Side-chain swaps in a nanobody against a bacterial N-acetyltransferase domain-containing protein

The target is a bacterial N-acetyltransferase domain-containing protein: MTKWEIRNFQKNNYSDIARIYQTGIDGKNATFQKEVPTFAVWDQKYLDACRFVVVEDSVTIGWAALLAFSAMPSYRGVAELSIYIDPTAAGKGIGTALMAHMISESEKAGFWTLQSLIFPENTASIALHKKFGFKTLCIHEKLGEMDGIFRDVALLERRSQLVGK

The starting nanobody, numbered sequentially along its chain, is: QVQLVESGGGMVQPGGSLRLSCAASGFTFSSSLLSWVRRAPGKGPEWVSTIVPIDNLISYADSVKGRFTISRDNAKNTLYLQMNSLKPEDTALYYCATLVESDGIVRPHWGQGTQVTVSS

Predicted starting complex, target first:
Amino acid sequence: MTKWEIRNFQKNNYSDIARIYQTGIDGKNATFQKEVPTFAVWDQKYLDACRFVVVEDSVTIGWAALLAFSAMPSYRGVAELSIYIDPTAAGKGIGTALMAHMISESEKAGFWTLQSLIFPENTASIALHKKFGFKTLCIHEKLGEMDGIFRDVALLERRSQLVGK
Amino acid sequence: QVQLVESGGGMVQPGGSLRLSCAASGFTFSSSLLSWVRRAPGKGPEWVSTIVPIDNLISYADSVKGRFTISRDNAKNTLYLQMNSLKPEDTALYYCATLVESDGIVRPHWGQGTQVTVSS
């Protein structure tokens, strides 16, 4: 039986977050990052609100957090979502649960739009997002560069039906 | 006091059908994420299907798409799984599951399961 749970982030989770982040970097299908950020860099990058981890047996096996879309007050309710699941925890329903929790908590926190930037080749992440009503708005042609290769990026977006009506 | 009680399992020949039920209590059923998960002999849990509450969005594992249908009856606090065109590989203990938040912590809950056996 699965005994994982979703909790608010605490600093002592960061070593596992870093490990999961490194796995995403090594897979070259989840992020443009070349190196795992230090905690200080990660902490400044992500908003304080809506930082969640999935924990099983005292080990963090997934995390999600939000980045600001813009510093302009008009966009204060728009955020970019980062969501990472340890590949060893695949098939346990963790991605679905973490996405459901993030959507619910982000709406309570006043966010009316979530966006995700996803490599089109990451079909699992795209499928997870679409299960929750994200729509693919476009494919950015060769938007980012990694190791001399320019990669397309899918922009997915979910507009809340509850916030900012 | 979350309670989930699965029923409707049994033995069936390949190609047959079964309808599983999950009676729920102790939480707000109509606003909860609800899932079916199965555990085949000697294997870990495998996600089968989920209903997301707000948009009533439904998703299925690729292995069951087109054969299984998830549904719910909010008046009876009951989740269903209609299983058609059953195959031997569908043999498993089937659990219904939900997520419950208490004191800022979200945990999955599931019942004891109902056995489905598909064999000639």

Every structure and binding change here comes from a model's prediction of the interface, and none has been measured.

The first variant is E101D+R107K, with both swaps in the binder's CDR3 loop. Glu101 sits near the target's Glu105, another negative charge. Arg107 forms a salt bridge with target Glu5 while lying close to the like-charged target Arg7. From what the model says, E101D+R107K likely diminishes binding, so the starting design remains the current lead. The variant has no reliable placement on the target. Both swaps preserve charge, which suggests that side-chain reach or shape matters at one or both positions.

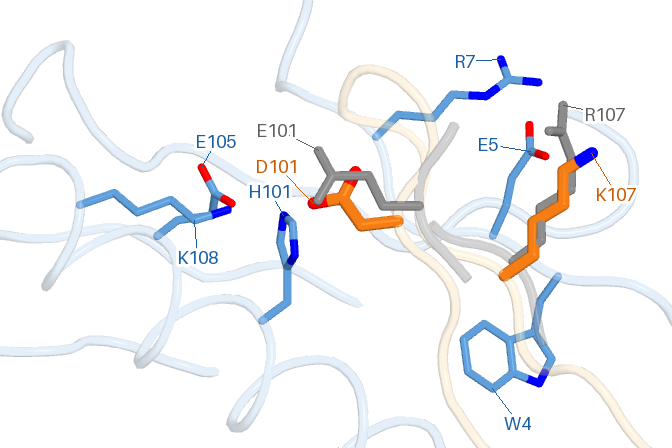
E101D+R107K is shown near target Glu5, Arg7 and Glu105, with old side chains in gray, new ones in orange and target residues in blue. Throughout, dashed lines are the polar contacts of just the one model drawn; the text follows the consensus of the predictions, so the two can differ.

Next comes D55I+I58T, in CDR2. Asp55 only grazes target Gln161, and Ile58 makes no consistent contact. Seemingly, this variant's predicted affinity is higher than that of the current lead, and both swaps are carried forward. Ile55 now rests against Gln161, while binder Leu33 picks up target Ala100 and binder Pro45 picks up target Met1. Isoleucine may pack more readily here than a charged group that prefers water, though the gain cannot be assigned to either swap alone.

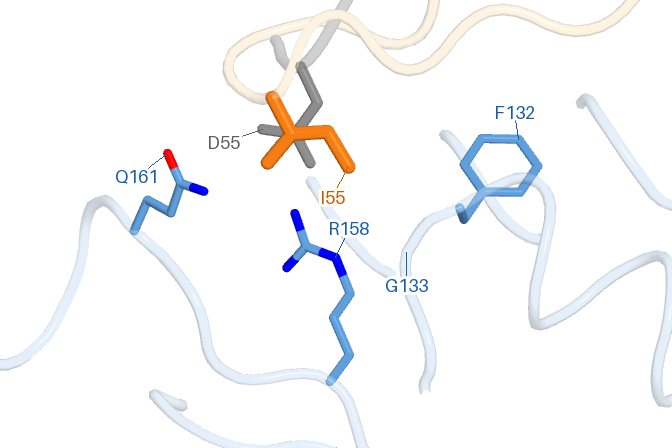
D55I is shown with target Phe132, Gly133, Arg158 and Gln161.

R107H+P108W changes two CDR3 neighbors: Arg107, which pairs with target Glu5, and Pro108, which lies against target Trp4. By the model's reckoning, this variant is a much weaker binder than the current lead. No dependable bound structure emerges. Histidine is shorter than arginine and mostly uncharged, so it probably gives up the salt bridge, and tryptophan may be too large for the space that proline fills.

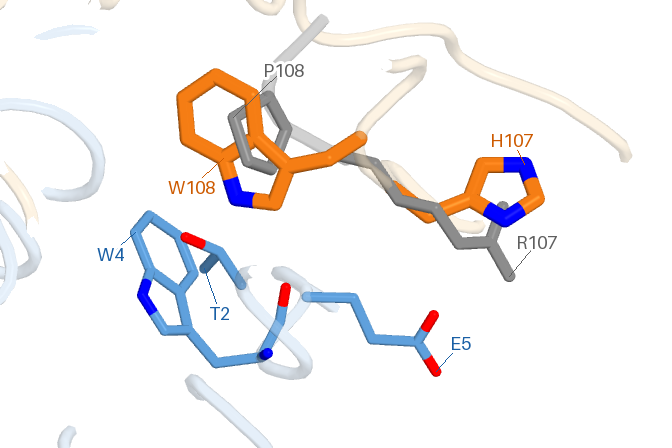
R107H+P108W is shown beside target Thr2, Trp4 and Glu5.

I54L+I105L turns two isoleucines into leucines. Ile54 in CDR2 touches target Leu162, and Ile105 in CDR3 lies across target Glu5 and Arg7. Once these swaps are made, the binder is expected to grip the target far more loosely than the current lead does. The model cannot settle on how the two proteins meet. Isoleucine branches closer to the backbone and favors extended conformations, so one possibility is that Ile105 helps CDR3 line up with the target's strand.

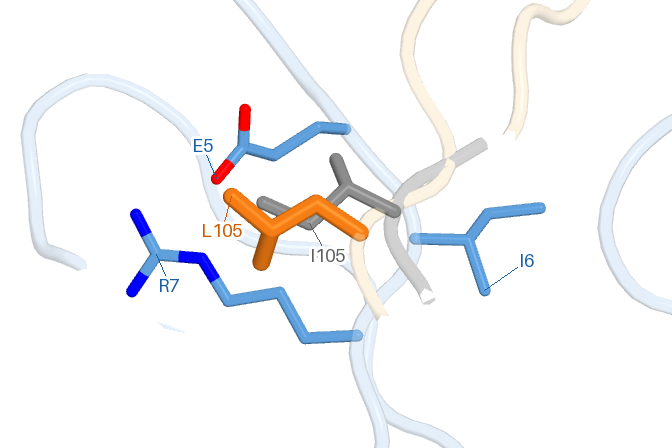
I105L is shown along target Glu5, Ile6 and Arg7.

In I54H+R107T, histidine replaces the CDR2 isoleucine that touches target Leu162, and threonine replaces the CDR3 arginine paired with target Glu5. The predicted change in binding is a large decrease from the current lead. The complex is too uncertain to yield new contacts. Threonine cannot form a salt bridge, a plausible cause, although the more polar side chain at binder position 54 may contribute.

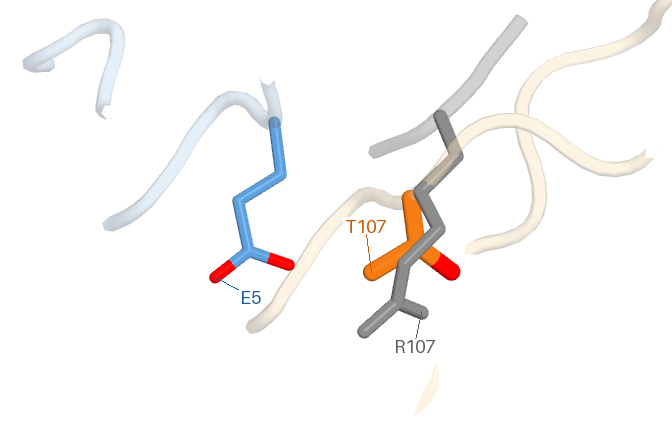
R107T is shown next to target Glu5.

L57K is a single swap in CDR2, where the current lead's Leu57 leans on target Lys131. From what the model says, L57K likely enhances binding, and it joins the current lead. Lys57 keeps that contact and also reaches target Lys130. Charge pairing cannot explain a lysine doing well beside other lysines. More likely, its long hydrocarbon stem lies along the end of the target helix while its charged tip stays in water.

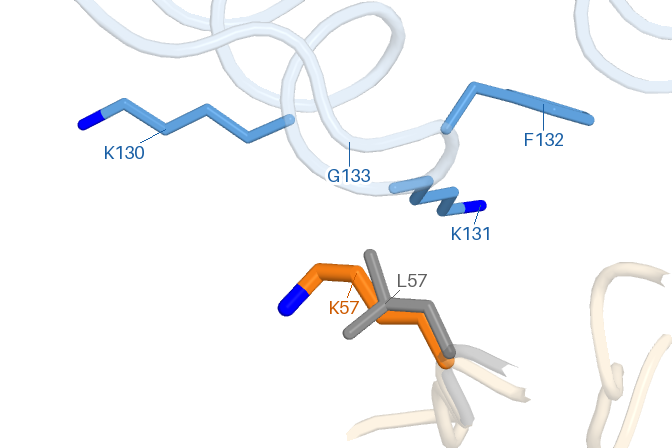
L57K is shown with target Lys130, Lys131, Phe132 and Gly133.

L99Q+V106I returns to CDR3. Leu99 touches target Ala97, while Val106 makes a backbone hydrogen bond with target Ile6 and nestles against both Ile6 and target His101. The variant's modelled affinity appears far lower than that of the current lead. Its position on the target is unresolved. Glutamine may bring a polar group into a greasy patch, and isoleucine's extra carbon may crowd the place where the two backbones pair.

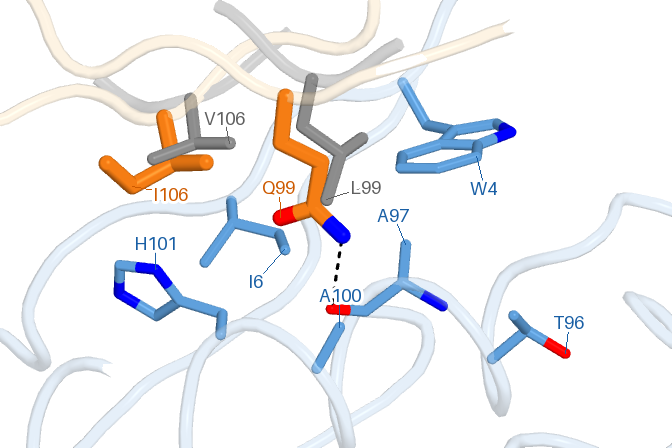
L99Q+V106I is shown among target Trp4, Ile6, Ala97 and His101.

L33M+I105N pairs a CDR1 swap with one in CDR3. Leu33 contacts target Thr96, Ala100 and Phe132, and Ile105 covers target Glu5 and Arg7. By the model's reckoning, this is a far weaker binder than the current lead, with no trustworthy arrangement of the complex. Asparagine offers little nonpolar surface to lay against the target strand, and flexible methionine may sit less securely than leucine. Either could account for the loss.

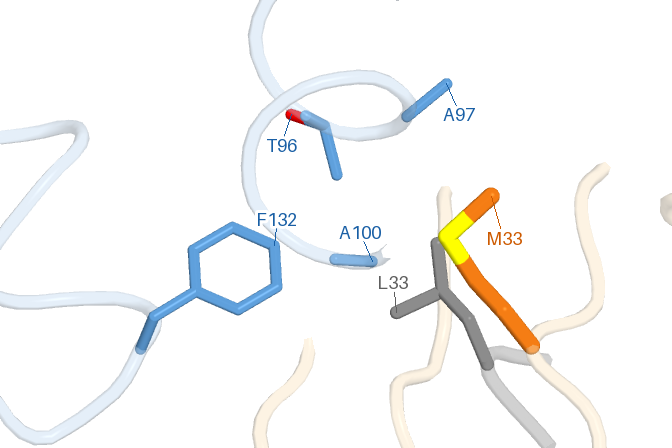
L33M is shown facing target Thr96, Ala97, Ala100 and Phe132.

S59G+V106Y alters Ser59, a CDR2 contact with target Lys131, and Val106, the CDR3 residue against target Ile6 and His101. With these swaps made, the binder is predicted to hold the target much more loosely than the current lead does. The model finds no convincing way to dock it. A tyrosine ring may not fit where the backbones approach so closely, while glycine removes a side chain and could loosen CDR2.

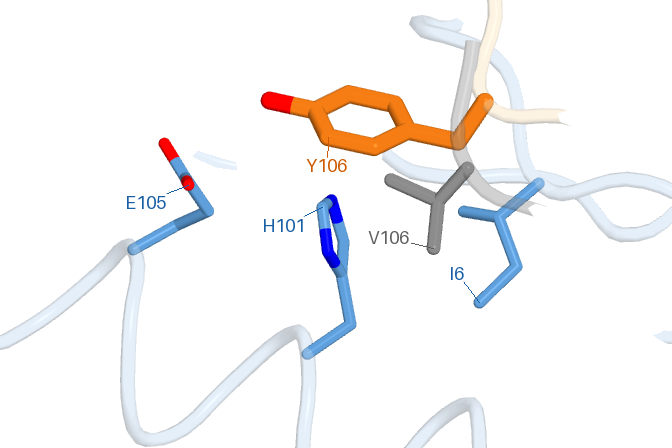
V106Y is shown near target Ile6, His101 and Glu105.

The next variant is I55T+R107N. In the current lead, Ile55 of CDR2 rests on target Phe132, and Arg107 of CDR3 keeps its salt bridge to target Glu5. The computed effect on binding is a large drop, and the binding geometry becomes unclear. Neutral asparagine cannot replace arginine's charge, and threonine is probably a poorer partner than isoleucine for an aromatic ring.

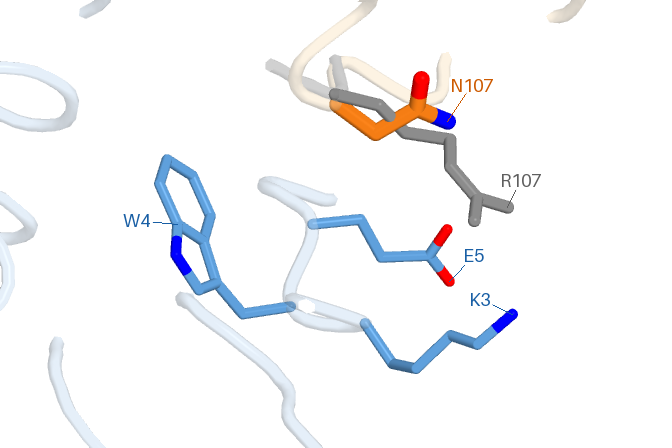
R107N is shown beside target Lys3, Trp4 and Glu5.

V52Y+L99N changes Val52 in CDR2, which is tucked against target Lys131 and Phe132, and Leu99 in CDR3, which meets target Ala97. From what the model says, the pair likely diminishes binding sharply relative to the current lead. There is no reliable complex to inspect. Tyrosine may overfill valine's space, and asparagine, like the earlier glutamine, puts an amide opposite a nonpolar part of the target helix.

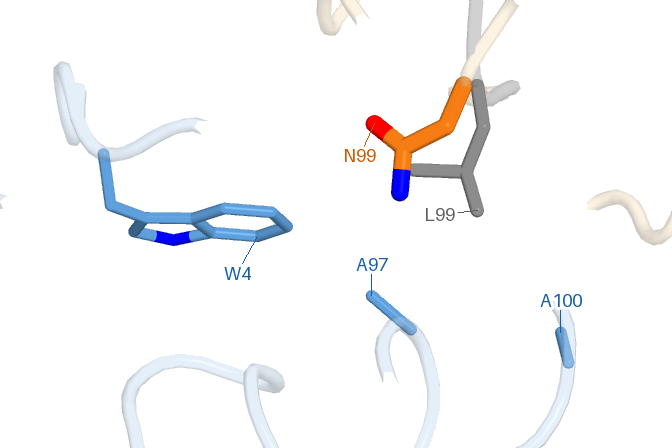
L99N is shown near target Trp4, Ala97 and Ala100, with the variant laid onto the earlier design's pose.

V52L+I55G stays within CDR2, where Val52 touches target Lys131 and Phe132, and Ile55 shares the Phe132 contact. Seemingly, the predicted affinity is much lower than the current lead's. Leu52 keeps valine's partners, but Gly55 has no lasting contact. Binder Leu33 loses target Ala100 and Phe132, and binder Lys57 loses target Lys130. In the nanobody's framework, Pro45 gains target Thr2, while Trp47 gains target Lys92 and a backbone hydrogen bond to target Gly91. This looks like a shift of the whole binder, with the new contacts failing to make up for the old.

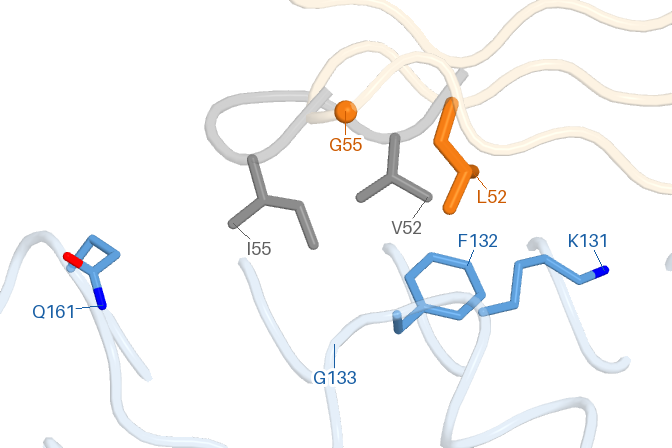
V52L+I55G is shown with target Lys131, Phe132, Gly133 and Gln161.

I54G+I55L changes adjacent CDR2 residues. Ile54 now only brushes target Gln161 and Leu162, while Ile55 sits against target Phe132. By the model's reckoning, the variant is a weaker binder than the current lead. Gly54 makes no stable contact, and Leu55 merely skims target Phe132 and Gly133. Binder Ser59 gains a hydrogen bond to target Lys131 and binder Pro108 reaches target Thr2, but binder Lys57 lets go of target Lys130. Thinner packing along CDR2 probably outweighs the additions.

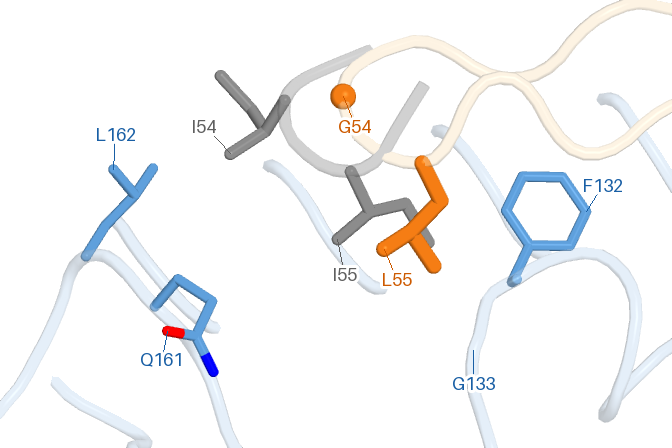
I54G+I55L is shown near target Phe132, Gly133, Gln161 and Leu162.

K57E+S59W alters two more CDR2 residues: Lys57, which lies along target Lys130 and Lys131, and Ser59, which also touches Lys131. Once both swaps are made, the binder is expected to grip far less tightly than the current lead does. The model cannot place it with any certainty. Glutamate looks like a natural partner for the target's lysines, so the trouble may be tryptophan's bulk, but this pairing cannot separate the two effects.

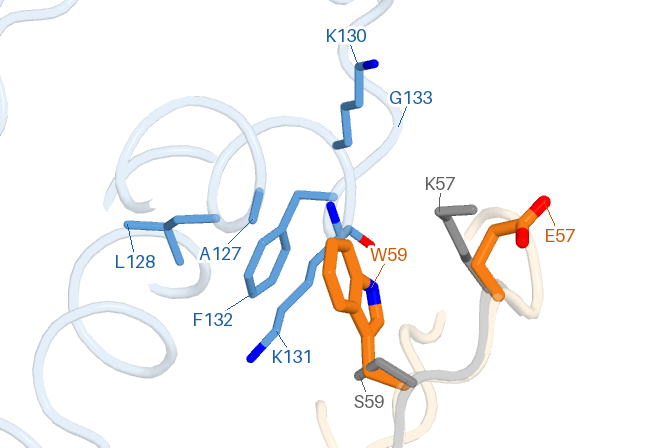
K57E+S59W is shown near target Lys130, Lys131 and Phe132, with the variant overlaid on the earlier design's pose.

L33Y is a single swap in CDR1, replacing the leucine that contacts target Thr96, Ala100 and Phe132. The predicted change in binding is a steep decrease from the current lead. Tyr33 still touches Ala100 and Phe132 but loses Thr96. That modest difference hardly explains so large an effect, though the bigger ring may fit poorly among its present neighbors.

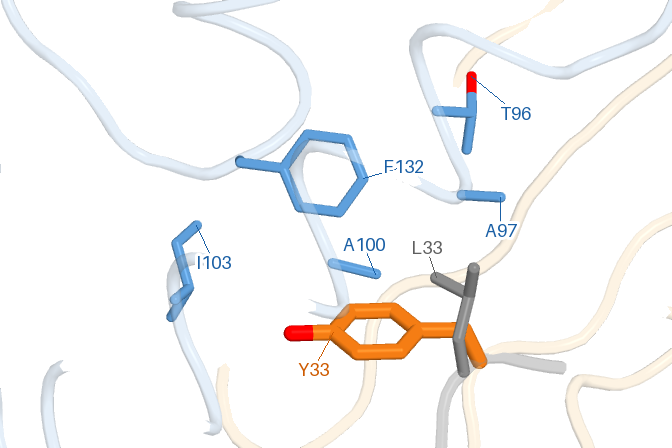
L33Y is shown with target Thr96, Ala97, Ala100 and Phe132.

L33Y+L99V combines the same CDR1 swap with one in CDR3. Leu33 touches target Thr96, Ala100 and Phe132, and Leu99 touches target Ala97. From what the model says, L33Y+L99V likely enhances binding, and the variant becomes the current lead. Tyr33 now lies along target Thr96, Ala97 and Ala100, while Val99 meets target Trp4. Binder Thr50 gains target Lys131, and binder Ile55 loses target Phe132.

Only L99V separates this variant from the previous one, so it is what makes the tyrosine acceptable. The smaller valine probably frees room over target Ala97 for the ring to occupy. Whether L99V would help without the tyrosine is untested.

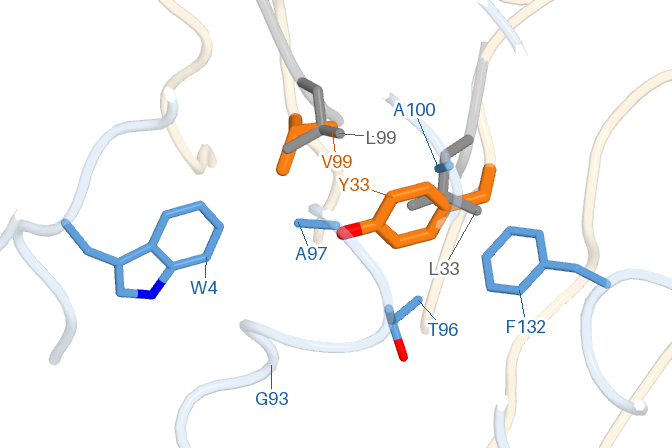
L33Y+L99V is shown among target Trp4, Thr96, Ala97, Ala100 and Phe132.

Y33K+R107T replaces the CDR1 tyrosine on target Thr96, Ala97 and Ala100, along with the CDR3 arginine that pairs with target Glu5. This variant's computed affinity seems far lower than that of the current lead, and no well-defined complex results. Lysine probably suits the uncharged helix face poorly, and threonine again removes the charge needed for the salt bridge.

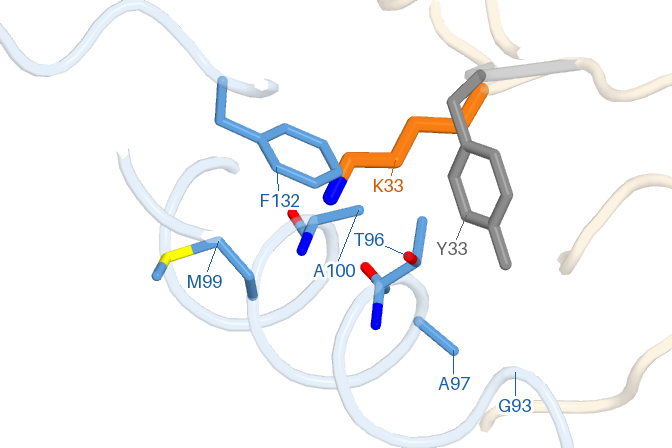
Y33K is shown near target Thr96, Ala97 and Ala100, with the variant placed on the earlier design's pose.

V106A+P108L changes two CDR3 residues. Val106 pairs with the backbone of target Ile6 and touches target His101, and Pro108 rests on target Trp4. By the model's reckoning, this is a much weaker binder than the current lead. Its contacts cannot be read with confidence. Alanine may leave a gap where valine fits, and losing proline's rigid ring may let the loop drift out of line with the target strand.

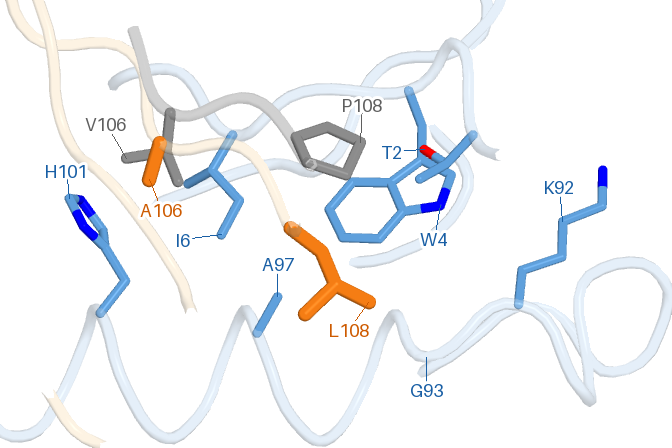
V106A+P108L is shown with target Thr2, Trp4, Ile6 and His101.

The best design overall carries L33Y+D55I+L57K+I58T+L99V. It is predicted to bind far better than the starting nanobody, and its interface is modelled with confidence.

Its sequence is: QVQLVESGGGMVQPGGSLRLSCAASGFTFSSSYLSWVRRAPGKGPEWVSTIVPIINKTSYADSVKGRFTISRDNAKNTLYLQMNSLKPEDTALYYCATVVESDGIVRPHWGQGTQVTVSS

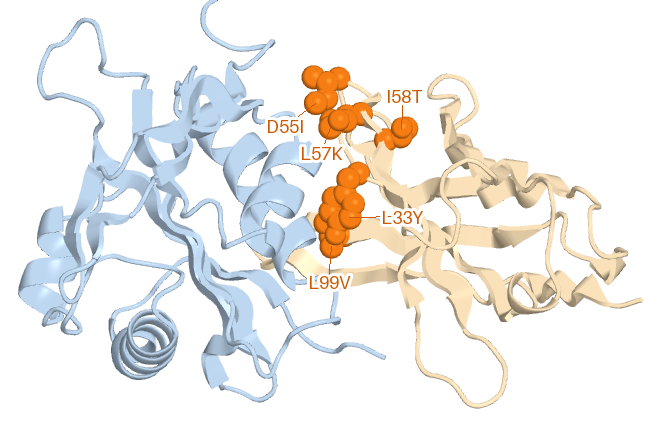
The whole final complex is shown with the target in pale blue, the binder in pale orange and the side chains that differ from the start as orange spheres.

The predictions favor a binder whose CDR3 runs alongside the target from Trp4 to Arg7. That means Ile105 across target Glu5 and Arg7, Val106 paired with the backbone of target Ile6, Arg107 in a salt bridge with Glu5, and Pro108 against Trp4. Every variant that alters this stretch fares worse, even with conservative replacements. Each carries two swaps, however, so the case for keeping the stretch is stronger than the case for any one residue.

Against the target helix bearing Thr96, Ala97 and Ala100, the predictions favor uncharged side chains whose sizes are matched to each other. Tyrosine at binder position 33 does best with a small valine at 99, and does poorly with leucine there. Around target Lys130, Lys131 and Phe132, the preferred CDR2 has a compact Val52, a long Lys57 and a small Ser59, with nonpolar Ile55 nearby against target Gln161.

The changes to avoid, as far as paired swaps can show, are removing the binder's arginine at 107, placing polar amides at 99 or 105, resizing Val106, adding bulky rings at 52, 59 or 108, and trimming CDR2 contact residues to glycine.